The target is a DRBM domain-containing protein from the fungus Trametes cubensis. The site combines an exposed helical surface, a strand with its adjoining loop, and the C-terminal tail.

Target sequence: MWGYLPQLNQWGGTALNWETERVGGKDHIPIFKAIPVYHGERLEVFAAQGESKKAAKENAAALMAQSGHC

The binder is an antibody Fv, starting from: VH: QVQLVQSGAEVKKPGASVKVSCKASGYTFLAYAISWVRQAPGQGIEWMGWITPDNGKTNYAQKVQGRVTMTTDRSTSTAYMDLRSLRSDDTAVYYCARGHPLAGFGGGNILWFLVWGQGTTVTVSS VL: DVVMTQSPLSLPVTLGQPASISCRSSQSLVNKFGLTFLNWFQQRPGQSPRRLIYKASDRDSGVPDRFSGSGSGTDFTLKISRVEAEDVGFYYCMQSFQEPLTFGGGTKVEIK

Numbering is sequential along each chain. Initially, heavy-chain CDR-H1 and CDR-H2 meet target Y38, H39 and E41, CDR-H3 covers the area around target W11 and M64, and the light chain lies along the tail. Each design modifies the parent sequence, meaning the best one so far. All structures and effects on binding are computed estimates, untested by experiment.

## Design 1: heavy-chain G104R/G108A

With these CDR-H3 substitutions, predicted binding weakens. Heavy-chain R104 rests against target W11 and hydrogen-bonds to its backbone, while heavy-chain A108, like the glycine, only grazes the tail. Nearby, heavy-chain F105 loses target L8, which may contribute. Neither substitution is kept.

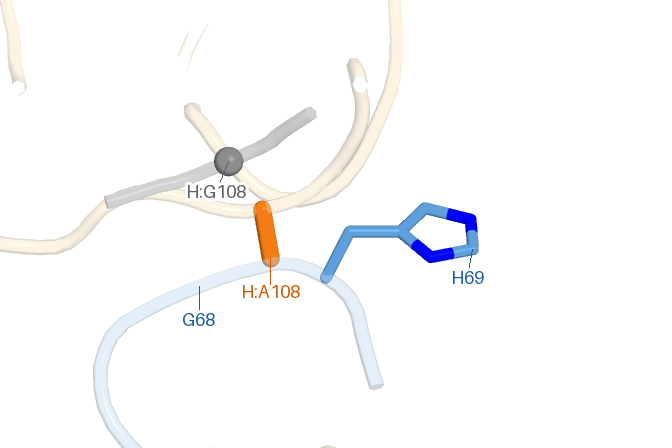
Heavy-chain G108A near target G68 and H69, with the old side chain gray, the new one orange and target residues blue. Dashes in these pictures mark polar contacts in a single prediction; the text follows the consensus of the predictions, so the two can differ.

## Design 2: heavy-chain L102I

Carrying L102I in CDR-H3, the binder is expected to attach about as firmly as before. Both isomers contact target W11 and M64, suggesting that this hydrophobic spot tolerates different branching, although heavy-chain G104 loses its backbone hydrogen bond to W11. Leucine stays.

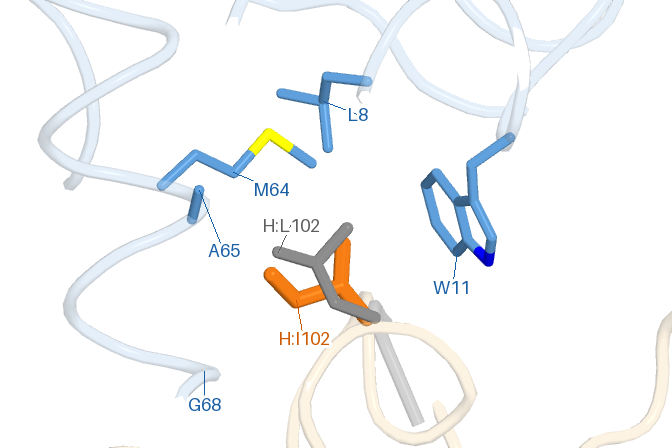
Heavy-chain L102I among target L8, W11, M64, A65 and G68.

## Design 3: heavy-chain Y32V

Built into the parent sequence, Y32V greatly loosens predicted binding and is dropped. This CDR-H1 tyrosine lies against target E41 and hydrogen-bonds to it. Valine may be too short to replace the ring, but the variant cannot be placed reliably, so its contacts are unknown.

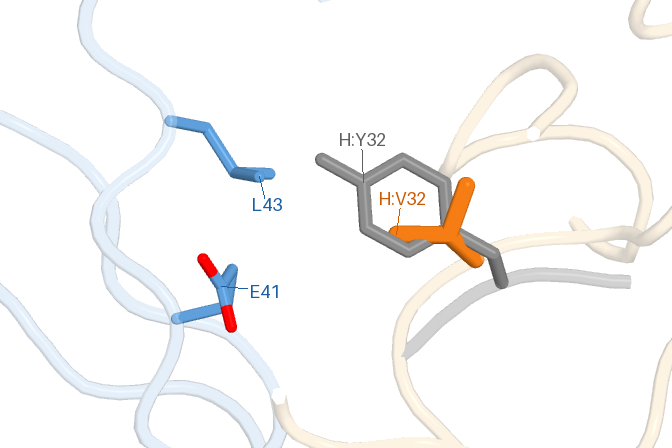
Heavy-chain Y32V beside target E41 and L43.

## Design 4: heavy-chain A31S/light-chain N31K

For this variant, predicted affinity declines. In the parent sequence, heavy-chain A31 in CDR-H1 nestles against target Y38 and E41, while light-chain N31 in CDR-L1 hydrogen-bonds to the backbone of target Q66. The new complex is too uncertain to show what serine or lysine does, and both are discarded.

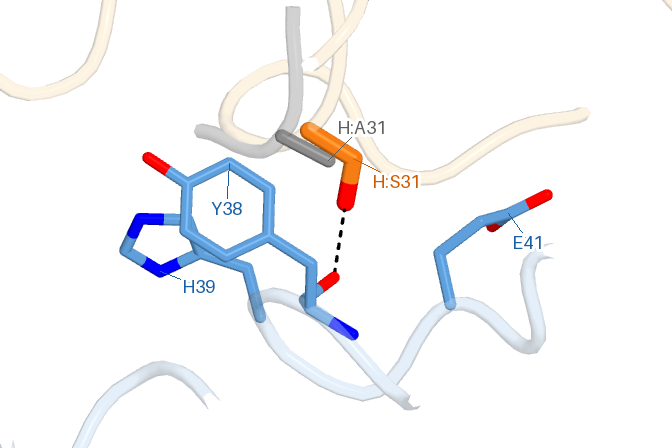
Heavy-chain A31S near target Y38, H39 and E41.

## Design 5: heavy-chain H100T/F105Y

The prediction for this CDR-H3 pair is improved binding, making it the parent sequence. Threonine gives up histidine's marginal contact with target S67. Tyrosine keeps an aromatic ring against target L8 and W11, trading Q7 and C70 for A65. Light-chain N31 and F97 also gain tail contacts, so the benefit may be partly indirect; neither substitution can be credited alone.

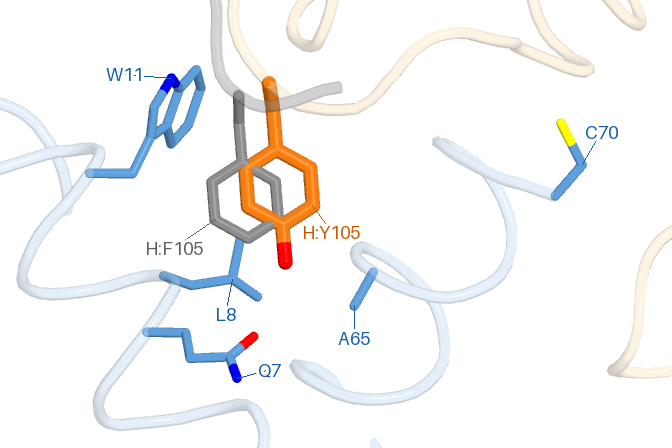
Heavy-chain F105Y among target Q7, L8, W11, A65 and C70.

## Design 6: heavy-chain Y27N/L111F

With Y27N/L111F, the binder is predicted to hold less firmly. In CDR-H3, phenylalanine retains leucine's contacts with target V45 and F46 and adds S67. Heavy-chain position 27 remains peripheral, but its CDR-H1 neighbor T28 loses its hydrogen bonds to target E41. That may outweigh a bond gained between heavy-chain Y32 and E41. The pair is dropped.

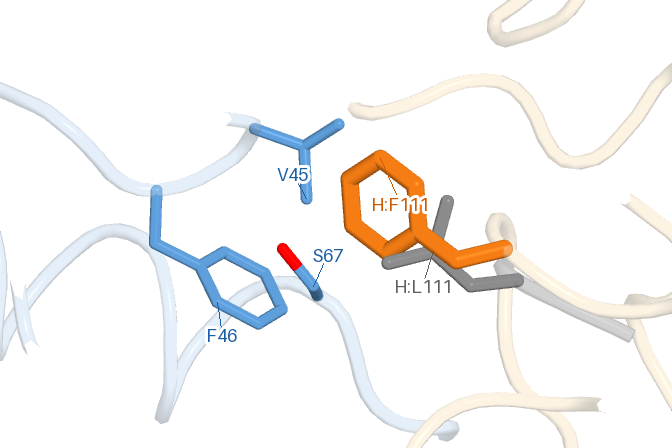
Heavy-chain L111F beside target V45, F46 and S67.

## Design 7: heavy-chain T28K/light-chain F33W

Introduced together, these substitutions tighten modeled binding and are carried forward. Heavy-chain K28 keeps the backbone hydrogen bond to target E41, loses threonine's side-chain bond, and shifts from target H39 to G40. In CDR-L1, W33 retains target Y4 and Q66, reaches H69 and hydrogen-bonds to Y4. Tryptophan's larger ring and NH donor could help, though the two effects are not separated.

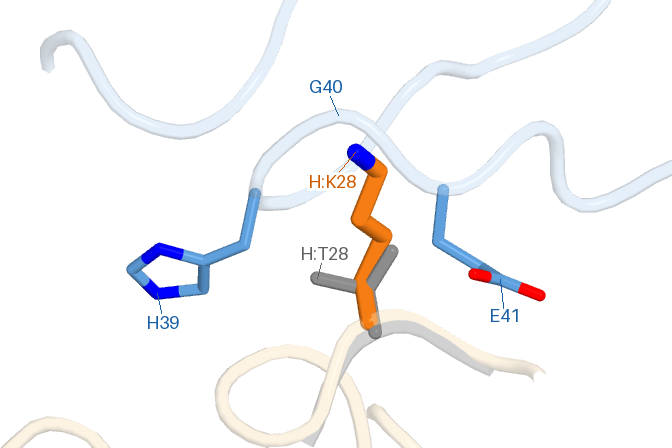
Heavy-chain T28K alongside target H39, G40 and E41.

## Design 8: heavy-chain L102D/G108N

Computed affinity falls sharply for L102D/G108N, which is rejected. Heavy-chain L102 touches target W11, F46 and M64, whereas aspartate keeps only W11. Placing a charge among these hydrophobic groups is probably costly, even though heavy-chain N108 gains a backbone hydrogen bond with target G68.

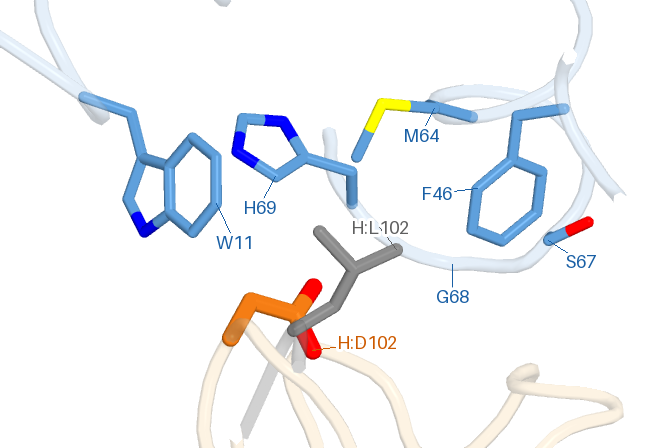
Heavy-chain L102D with target W11, F46, M64 and nearby tail residues.

## Design 9: heavy-chain Y32F

Predicted binding is essentially unchanged by Y32F. In the current parent sequence, tyrosine leans on target E41 without a hydrogen bond, and phenylalanine does likewise. Together with the valine result, this suggests that the ring matters more than the hydroxyl. Tyrosine remains.

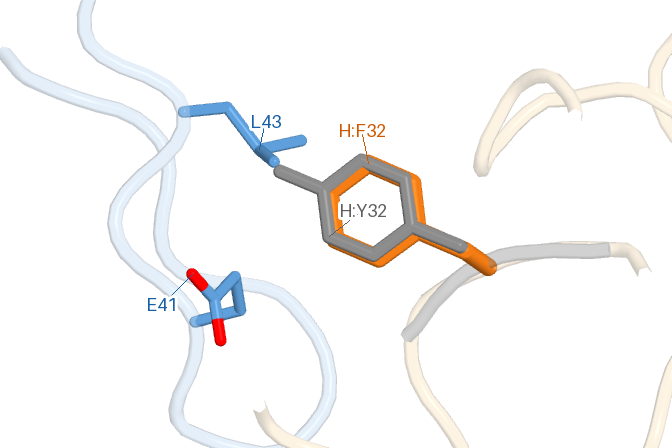
Heavy-chain Y32F beside target E41 and L43.

## Design 10: heavy-chain Y105I

Carrying Y105I, the binder is expected to attach with similar firmness. Tyrosine now hydrogen-bonds to target Q7 and contacts L8, W11, A65 and C70; isoleucine retains only W11. The contacts do not explain why losing so much costs so little. The parent sequence stands.

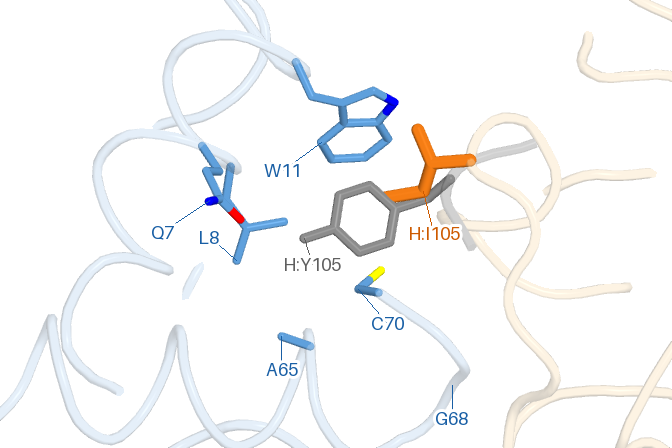
Heavy-chain Y105I among target Q7, L8, W11, A65, G68 and C70.

## Design 11: heavy-chain I110L

Placed in CDR-H3, I110L strengthens predicted binding and joins the parent sequence. Isoleucine sits against target S67, whereas leucine merely brushes target V45. Meanwhile, the backbones of heavy-chain G108 and N109 gain hydrogen bonds to S67, and light-chain N31 gains one to target G68. The loop may settle better against the tail, although similar S67 bonds appear with Y32F without a benefit.

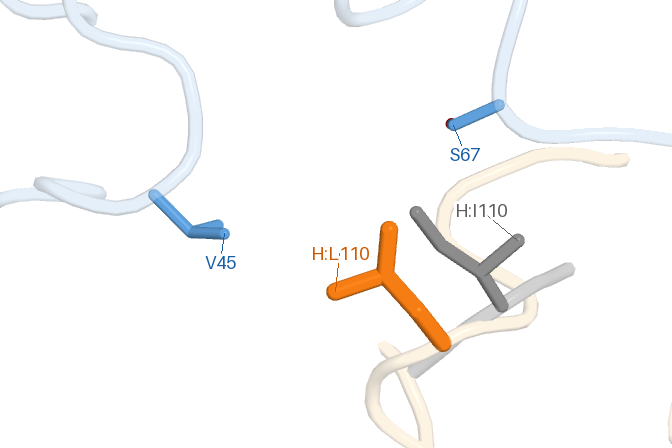
Heavy-chain I110L near target V45 and S67.

## Design 12: heavy-chain L102M/light-chain Q98E

For this pair, modeled affinity drops. Methionine keeps target W11 and M64 but misses F46, perhaps fitting less snugly than branched leucine. In CDR-L3, glutamate loses glutamine's faint contact with target H69, and neighboring light-chain F97 loses H69 too. Either substitution could be responsible, and neither is kept.

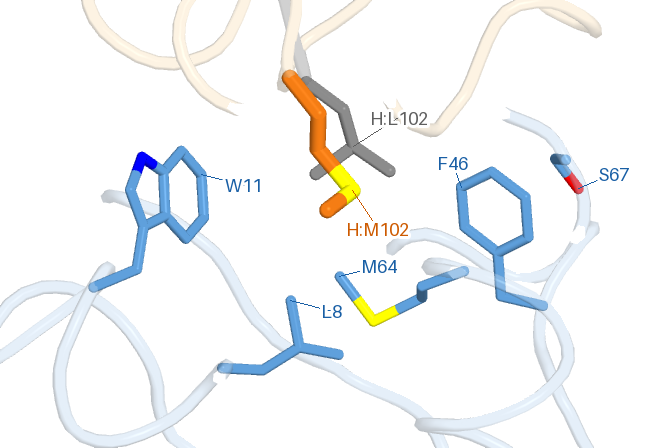
Heavy-chain L102M among target L8, W11, F46, M64 and S67.

## Design 13: light-chain L35S/Q98E

The prediction here is much weaker binding, and the pair is discarded. Light-chain L35 in CDR-L1 only skims target Q66 and S67, and serine skims just Q66. Light-chain E98 and F97 again lose target H69, while heavy-chain Y105 loses target A65 and its bond to Q7 but gains C70. These indirect shifts may explain part of the drop.

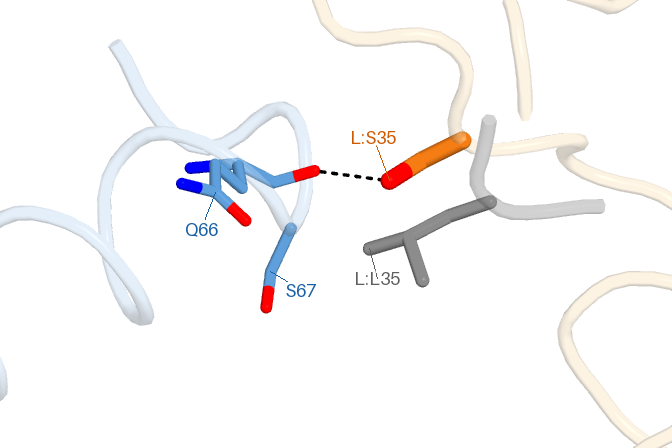
Light-chain L35S near target Q66 and S67.

## Design 14: heavy-chain L30R/G108A

With L30R/G108A, the binder is predicted to attach far less firmly. In CDR-H1, arginine preserves leucine's contact with target H39, but heavy-chain D54 loses its hydrogen bond to target Y38. Alanine also forfeits glycine's backbone bonds to target S67. Disturbing both regions may account for the large loss, and the parent sequence stays.

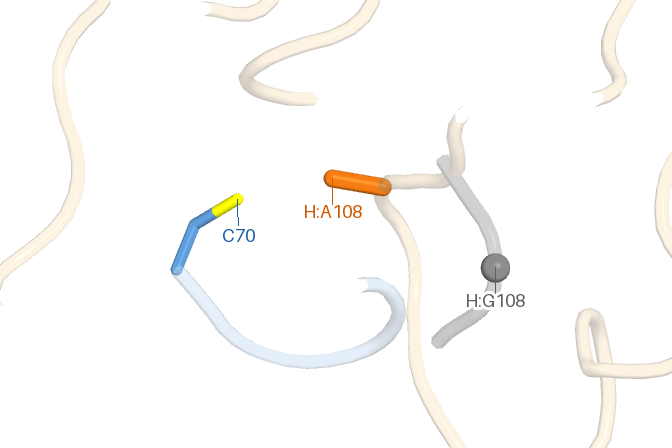
Heavy-chain G108A near target C70, with the old binder overlaid on the new pose.

## Design 15: heavy-chain L102M/light-chain L35S

Added to the parent sequence, these substitutions loosen computed binding and are set aside. Methionine again loses target F46, and serine retains only a glancing contact with target Q66. Reduced hydrophobic contact is a plausible cause, though neither substitution is tested alone.

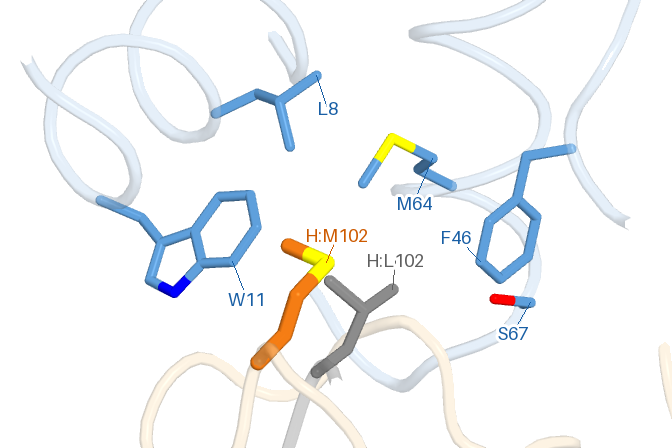
Heavy-chain L102M with target L8, W11, F46, M64 and S67.

## Design 16: heavy-chain D54Y

For the D54Y variant, predicted affinity declines steeply. This CDR-H2 aspartate hydrogen-bonds to target Y38 and H39, whereas tyrosine finds no stable contact. Heavy-chain K28 also loses target G40 and E41, although heavy-chain R98 gains a salt bridge to E41. A compact hydrogen-bond acceptor seems to suit this spot better than a bulky ring, and aspartate stays.

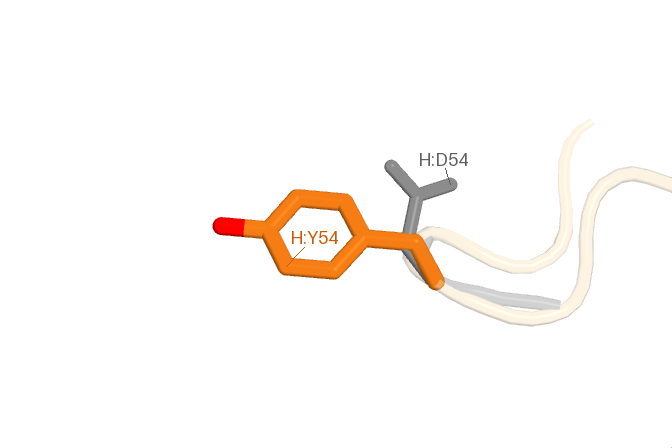
Heavy-chain D54Y, with the old binder overlaid on the new pose and no target residue close enough to draw.

## Design 17: heavy-chain G108S

Modeled binding weakens with G108S. Glycine's backbone hydrogen bonds to target S67 give way to slight contact with S67 and G68, although heavy-chain G107 gains a backbone bond with G68. Glycine may permit a loop shape that side chains disfavor, consistent with the earlier pairs containing alanine or asparagine. It is retained.

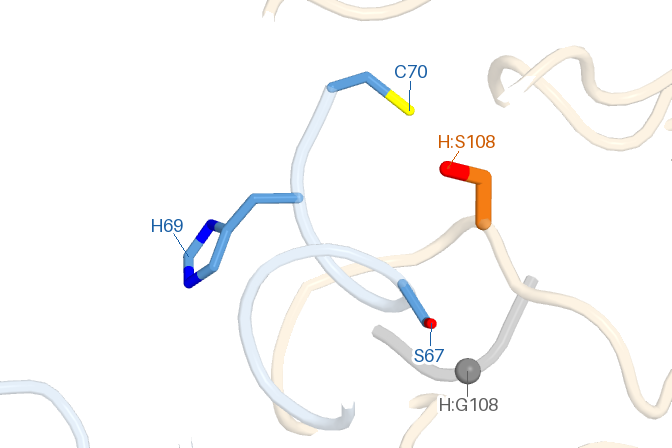
Heavy-chain G108S near target S67, H69 and C70, with the old binder overlaid on the new pose.

## Design 18: light-chain F97N

Carrying F97N in CDR-L3, the binder is expected to hold less firmly. Phenylalanine lies against target H69, which asparagine hardly reaches. The small amide probably cannot replace the ring's broad surface, so phenylalanine stays.

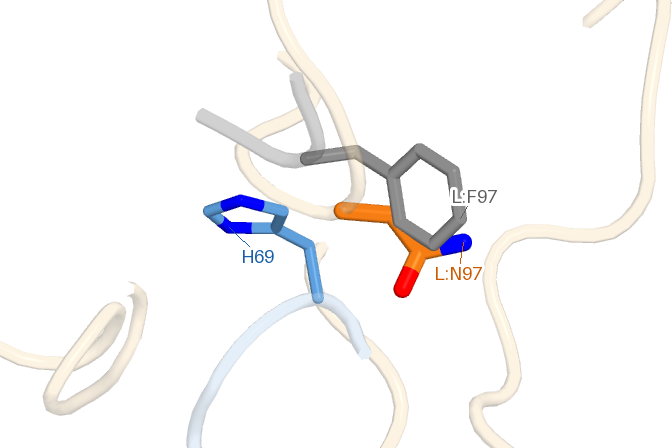
Light-chain F97N beside target H69.

## What the predictions favor

Design 11 is the best overall, combining heavy-chain T28K/H100T/F105Y/I110L with light-chain F33W. Its predicted binding is far better than that of the starting design, and its interface is modeled with confidence.

Final sequence: VH: QVQLVQSGAEVKKPGASVKVSCKASGYKFLAYAISWVRQAPGQGIEWMGWITPDNGKTNYAQKVQGRVTMTTDRSTSTAYMDLRSLRSDDTAVYYCARGTPLAGYGGGNLLWFLVWGQGTTVTVSS VL: DVVMTQSPLSLPVTLGQPASISCRSSQSLVNKWGLTFLNWFQQRPGQSPRRLIYKASDRDSGVPDRFSGSGSGTDFTLKISRVEAEDVGFYYCMQSFQEPLTFGGGTKVEIK

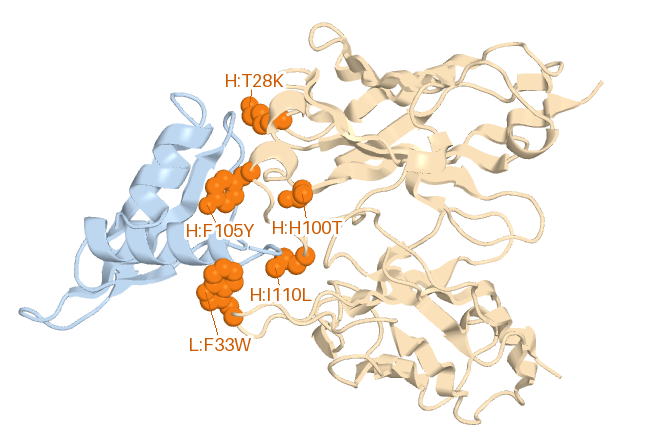
The final complex, with the target pale blue, the binder pale orange and side chains that differ from the start as orange spheres.

Around target Y38, H39 and E41, the predictions favor a short hydrogen-bond acceptor at heavy-chain 54 and an aromatic ring at heavy-chain 32, with the backbone of heavy-chain 28 bonded to E41. The hydrophobic patch of target W11, F46 and M64 appears to suit a branched aliphatic residue at heavy-chain 102. Heavy-chain 105 accepts either tyrosine or isoleucine against W11.

Along the tail, the predictions favor heavy-chain G108 and L110, backbone hydrogen bonds to target S67, and a ring at light-chain 97 against target H69. Light-chain W33 and heavy-chain K28, T100 and Y105 bring predicted gains only as members of pairs.

The clearest things to avoid are replacing heavy-chain D54 with a bulky ring, removing the rings at heavy-chain 32 or light-chain 97, and adding a side chain at heavy-chain 108. Paired substitutions also argue, less directly, against aspartate or methionine at heavy-chain 102, serine at light-chain 35 and glutamate at light-chain 98.